The target is a cold-shock protein from a Phycisphaerae bacterium, possibly one domain of it: MPLGTITRFFKKQGYGYITPDGNDGDYVVVLDEVVSDRLVEFGEGVRVQFEEGDDAMGLRASNVVVLEMPETGLLP
The binder is a nanobody of 121 residues, and this is the starting design: QVQLVESGGRLVQTGGSLRLSCAASGDTFTILAVGWFRQAPGKEREFVAAIKWEIGRTYYADSVAGRFTISRDNAKNTVALQMNSLKPEDTAIYYCAAMVLLPSGRVEDYWGQGTQVTVSS

Predicted structure:
Amino acid sequence: MPLGTITRFFKKQGYGYITPDGNDGDYVVVLDEVVSDRLVEFGEGVRVQFEEGDDAMGLRASNVVVLEMPETGLLP
Amino acid sequence: QVQLVESGGRLVQTGGSLRLSCAASGDTFTILAVGWFRQAPGKEREFVAAIKWEIGRTYYADSVAGRFTISRDNAKNTVALQMNSLKPEDTAIYYCAAMVLLPSGRVEDYWGQGTQVTVSS
């Protein structure tokens, strides 16, 4: 599964872009595709693991998992 | 509901140019990306070009790179495909497609009905 960094995030709209490691591309990420089970900060600079989506344009990320430290964000 | 309407398809000579347009309208929505696809008779639909709406980054199929240019007019929710150096192999129905974020938080793909481009020898 590719790794990447959130490079733009529009909190009000609930979407942003992931830049994959080693690549010059961008993937669209929406909050509904984020599967992390904790209330962590999600925004620019956050490290993620993701899958390429099955959308017609090949531009969407799916199953996005935050890779931050376990103690970051709000805990249950 | 989002509606996409393509326009600009017509008959053109080999080596000619043509500009297609795609307009998005409807209920409240956020456009995430817009793309052009094409389908010739008896062939599978193929990707042509796309633009990521907010950042303006563009992508092209190898078969059209350097000849086609996708662009957007943010003020009008429209996308254009400038097609130069046209070849008979570019003959197809061209479809506009949009990746849209709905107020529900769902992302959906919407498709136009297509516009015919025919390139004659």

Both chains are numbered sequentially from their first residue, so the nanobody numbers follow no antibody scheme. Everything here, the structures and the binding outcomes alike, is computed rather than measured.

Let's look at the site. Cold-shock proteins are small beta barrels that typically bind single-stranded nucleic acids. On this one, the surface in question has three characters. There is a greasy, aromatic patch on the strands, with F10, Y15, Y17, V28 and V30. There is an acidic loop, with D24 and D26 around G25. And there is a mixed loop, where D55, A56, M57 and L59 lead to the positively charged R60. The starting nanobody has no reliably modelled placement on the target, so its own contacts can't be read.

The first variant carries two changes, G35A in CDR1 and D109G in CDR3. Predicted binding is reduced, and the working design stays as it is. G35A adds one methyl group, while D109G removes an acidic side chain. Neither position can be placed reliably against the target, before or after, so the contacts don't tell us why.

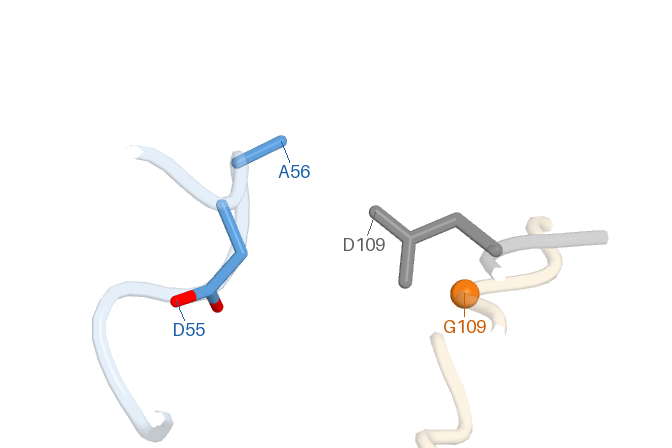
Close-up of D109G, with the old side chain in gray, the new one in orange, and the target's D55 and A56 in blue. In every panel, a dashed line is a polar contact in that particular model; the discussion ignores those that don't recur across predictions.

Now a single change in CDR3, V107A. This variant is predicted to bind better, and it becomes the working design. The alanine sits against the target's V30 and R60, and its backbone hydrogen-bonds to R60. A small side chain may let the loop come close here, but the valine had no dependable placement to compare, so that is a tentative reading.

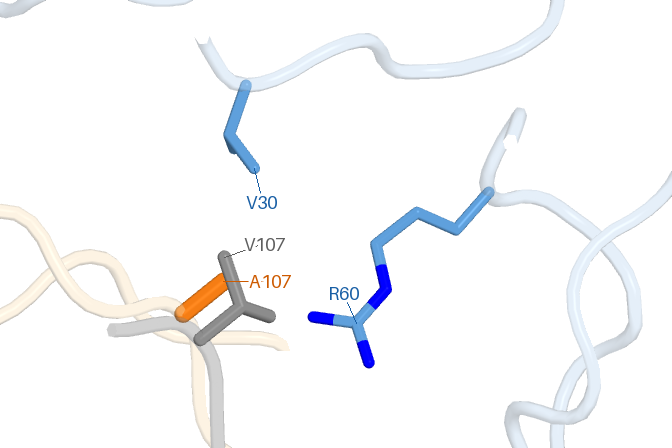
Close-up of V107A beside the target's V30 and R60.

The following variant pairs R57H in CDR2 with A107T in CDR3. Predicted binding is essentially unchanged, and neither change is carried forward. R57 had a salt bridge with the target's D26; H57 keeps only a hydrogen bond to it. T107 stays against V30 and R60, still hydrogen-bonded to R60, and the binder's I55 now reaches the target's R8. Perhaps the weaker charge pairing is offset by that extra contact.

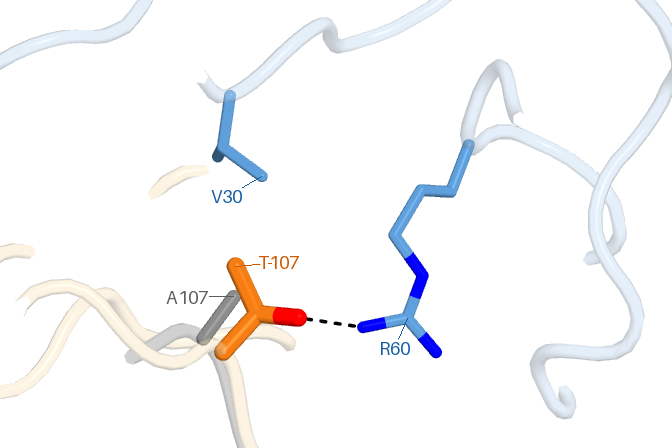
Close-up of A107T beside the target's V30 and R60.

In CDR1, we try L32E alone. It is expected to hurt, and by a large margin, so L32 stays. In the working design, L32 nestles against the target's Y15 and V28, a greasy spot. The glutamate has no reliable placement. The likely reason is simple: a negative charge gains nothing from greasy neighbors and pays to give up water.

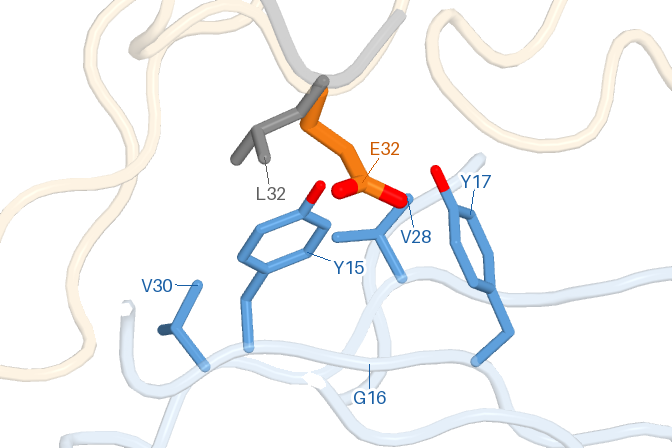
Close-up of L32E, laid onto the earlier design's pose, with the target's Y15, G16, Y17, V28 and V30.

Next come A33L in CDR1 and E54V in CDR2, together. The pair is expected to be a weaker binder, and the working design keeps A33 and E54. A33 makes only slight contact with the target's M57 and L59, while E54 lies along F10 and Y17. Neither replacement can be placed with confidence. Valine is shorter than glutamate and may cover those two rings less well, but the pairing leaves the blame unassigned.

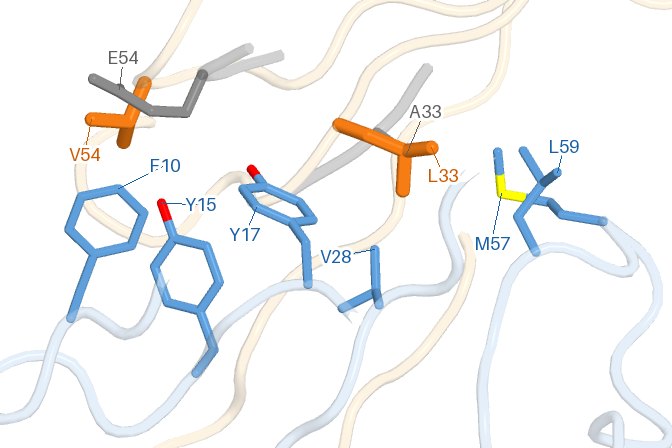
Close-up of E54V and A33L, with the target's F10, Y15, Y17, V28, M57 and L59.

Position 33 again, now by itself: A33M. Predicted binding is weaker, and alanine stays. On paper, a longer greasy side chain should suit the target's M57 and L59, which A33 only grazes. Yet the methionine has no trustworthy placement in this variant, so the contacts offer no explanation.

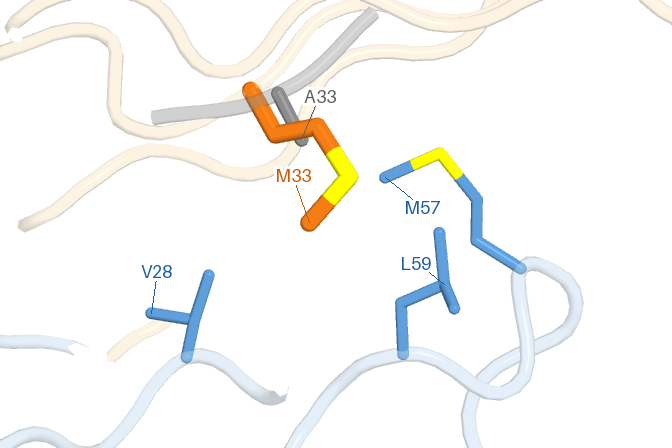
Close-up of A33M near the target's V28, M57 and L59.

Here are two more changes made together, K52L in CDR2 and M99Q in CDR3. Predicted binding is far stronger, and both enter the working design. K52 touched the target's Y17, V28 and L59 and hydrogen-bonded to the backbone of D26. L52 gives up that bond but still rests on Y17 and L59, and now D26. M99 had a broad set of contacts, from V28 to R60; Q99 trades them for hydrogen bonds to D55 and R60. Nearby, the binder's D109 forms a salt bridge with R60. A plausible reading is that each side chain now matches its surroundings better, greasy at 52 and polar at 99, though the two effects can't be separated.

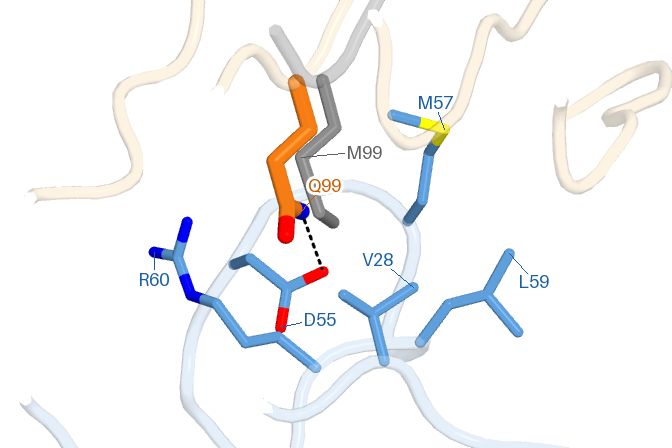
Close-up of M99Q, with the target's V28, D55, M57, L59 and R60.

With L52 and Q99 in place, a variant combines A33M and A107V. Predicted binding is improved, and both changes are carried forward. M33 now reaches the target's V28, M57 and L59, where A33 touched only M57. V107 keeps the same neighbors as alanine, V30 and R60. Some contacts disappear, including the D109 salt bridge with R60. The added greasy contact from M33 may outweigh them. Note that A33M alone looked unfavorable in the earlier background, so its value seems to depend on its surroundings, on V107, or on both.

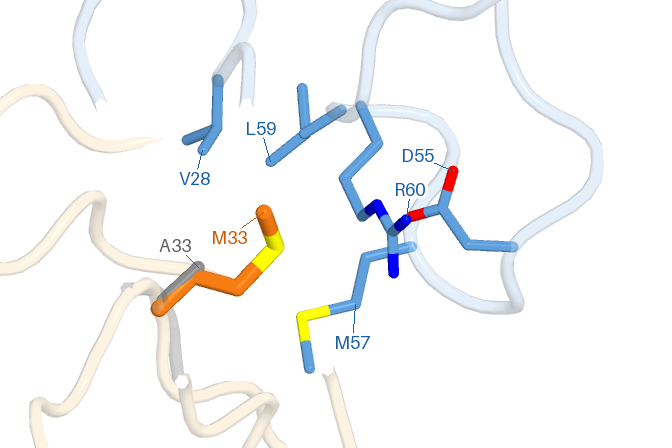
Close-up of A33M, with the target's V28, D55, M57, L59 and R60.

The next variant holds Y59W in CDR2 and R106D in CDR3. It is predicted to bind much worse, and the working design doesn't move. Y59 hydrogen-bonds to the backbone of the target's D26 and leans on L59. W59 keeps L59 and gains G25, but loses that hydrogen bond. Meanwhile D106 places a negative charge near the target's D32, where R106 had only slight contact. Repulsion between like charges may contribute, but the tryptophan could matter as much.

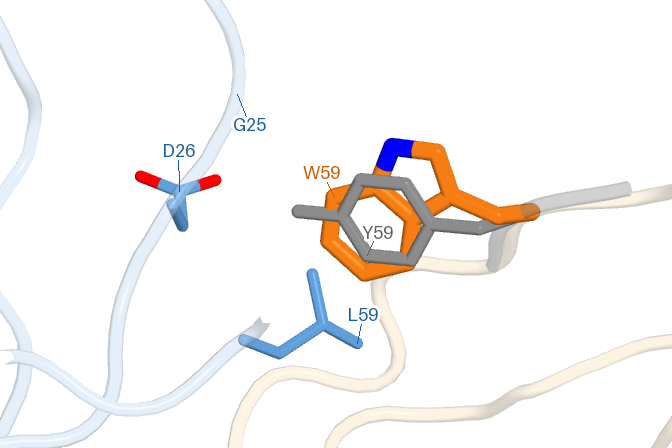
Close-up of Y59W beside the target's G25, D26 and L59.

Now G56P in CDR2 with Q99K in CDR3. This one is expected to hurt badly, so G56 and Q99 remain. The puzzle is that K99 looks busy: it has a salt bridge with the target's D55, a hydrogen bond to the backbone of G58, and contact with V28, M57, L59 and R60. Position 56 has no steady contact either way. Proline is far more rigid than glycine and may disturb the loop, but that is a guess; the contacts alone don't account for the drop.

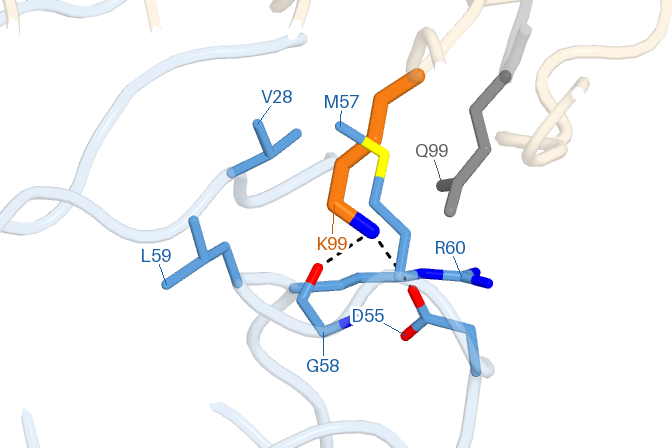
Close-up of Q99K, with the target's V28, D55, M57, G58, L59 and R60.

Back to positions 35 and 54, with G35W and E54I. Predicted binding is much weaker, and neither change is kept. G35 only skims the target's M57. E54 lies along F10 and Y17, and its backbone hydrogen-bonds to Y17. Neither new side chain can be placed reliably. Tryptophan is the largest side chain and glycine has none, so crowding at 35 is a reasonable suspicion, though isoleucine at 54 may share the cost.

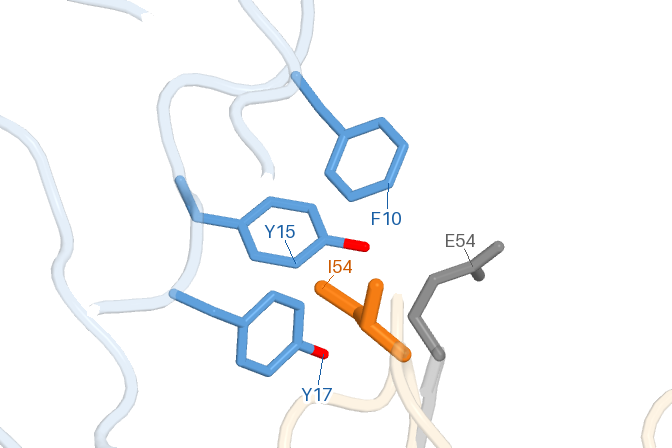
Close-up of E54I, laid onto the earlier design's pose, with the target's F10, Y15 and Y17.

Consider Y59K in CDR2 alongside L101T in CDR3. The variant is expected to be a weaker binder, and the working design stands. K59 still touches the target's L59, but its hydrogen bond moves from the backbone of D26 to that of M57. L101 rests on the target's Y15; T101 has no steady contact at all. Threonine is smaller and more polar than leucine, which may make it a poor partner for that ring, but the lysine is not cleared.

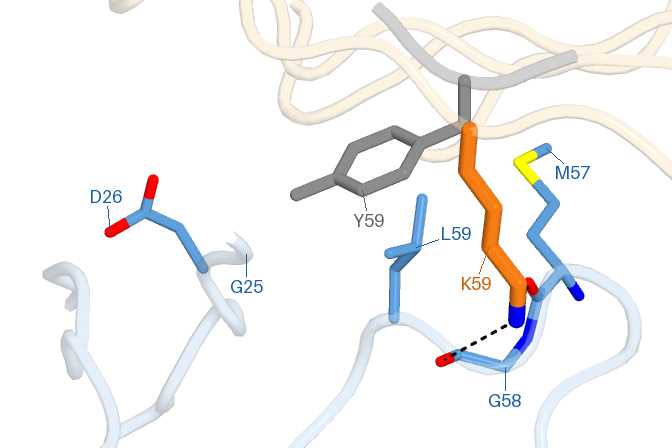
Close-up of Y59K, with the target's G25, D26, M57, G58 and L59.

Two CDR2 changes now, L52K and Y59Q. Predicted binding is sharply reduced, and L52 and Y59 stay. K52 keeps the target's Y17 and D26 and adds a hydrogen bond to the backbone of D26. Q59 keeps its hydrogen bond to that same backbone and touches G25. What both positions lose is the target's L59. The likely lesson is that polar contacts here don't repay lost greasy ones.

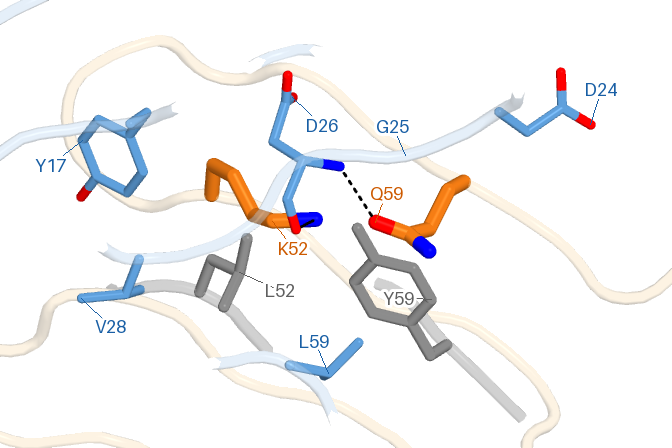
Close-up of L52K and Y59Q, with the target's Y17, D24, G25, D26, V28 and L59.

T30K in CDR1 goes together with R57S in CDR2. The pair is predicted to bind far worse, and the working design is unchanged. T30 sits on the target's Y15, while K30 just brushes Q13. R57 has salt bridges with D24 and D26 and hydrogen-bonds to the backbone of D24; S57 keeps one hydrogen bond, to D26. Serine carries no charge to answer that acidic loop, which probably costs something, with the share due to T30K unknown.

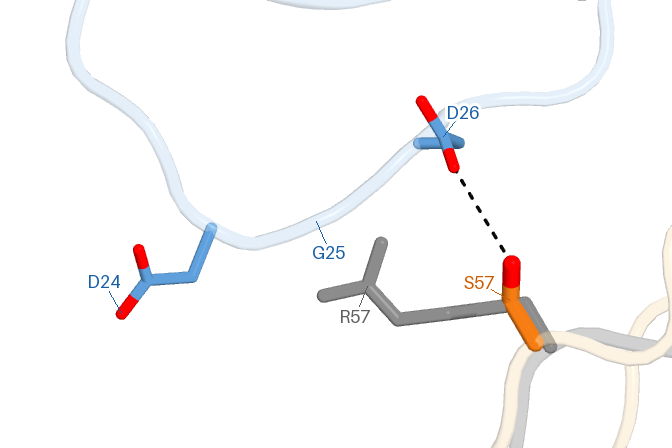
Close-up of R57S beside the target's D24, G25 and D26.

In CDR1, T30Q and L32Q are changed together. Predicted binding is much weaker, so T30 and L32 remain. Both originals touch the target's Y15, and L32 also covers V28. Neither glutamine has a dependable placement. Glutamine is uncharged but still polar, so it probably suits the greasy pocket around L32 poorly.

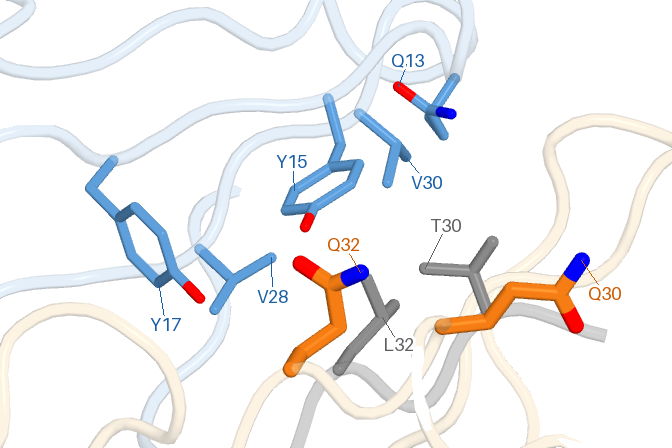
Close-up of L32Q and T30Q, with the target's Q13, Y15, Y17, V28 and V30.

And here is E54M in CDR2 with L101T in CDR3. This variant is expected to be a far weaker binder, and neither change is adopted. M54 keeps the target's F10 and Y17, keeps the backbone hydrogen bond to Y17, and even adds Y15. T101 loses Y15 and only grazes Q13 and V30. That lost greasy contact may contribute, but the contacts don't explain so large a drop.

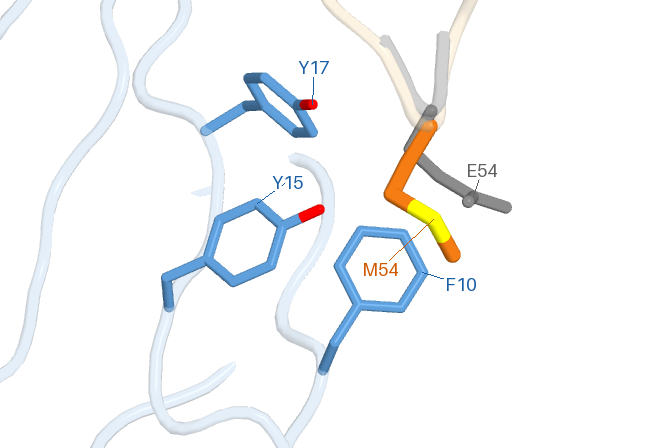
Close-up of E54M beside the target's F10, Y15 and Y17.

So the best design overall is the one that took in A33M and A107V on top of K52L and M99Q. Since 107 is valine again, it differs from the start at only three positions: M33, L52 and Q99. It is predicted to bind far better than the start, with a moderately confident interface: QVQLVESGGRLVQTGGSLRLSCAASGDTFTILMVGWFRQAPGKEREFVAAILWEIGRTYYADSVAGRFTISRDNAKNTVALQMNSLKPEDTAIYYCAAQVLLPSGRVEDYWGQGTQVTVSS

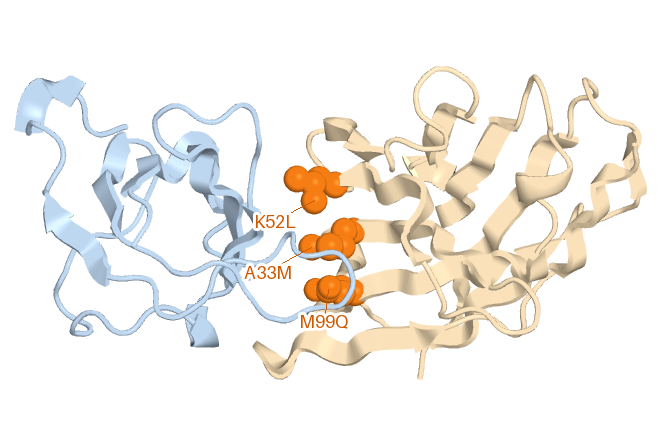
The whole final complex, with the target in pale blue, the binder in pale orange, and the side chains that differ from the start as orange spheres.

What does this target want from a binder? The predictions favor greasy side chains over its greasy patch. Leucine at 32 has the clearest support, since glutamate fails there alone; glutamine fails too, alongside a change at 30. Leucine at 52 and at 101 is also favored, though always tested in pairs. Methionine at 33 is favored only in the later background.

Facing the acidic loop, the predictions favor a positive charge at 57. Histidine was tolerated in an early pair, but serine came with a large loss. Tyrosine at 59 combines a hydrogen bond with greasy contact, and tryptophan, lysine and glutamine all came with losses. Near D55 and R60, polar glutamine at 99 is favored. Position 107 accepts alanine, threonine or valine, depending on the background.

Some positions are best left alone: T30, G35, E54 and G56 each lost in every pair that changed them, even where the contacts can't say why. And the predictions advise against polar or charged groups in the greasy patch, and against an acid at 106, close to the target's D32. Most of these lessons rest on paired changes, so single changes would be the way to sharpen them.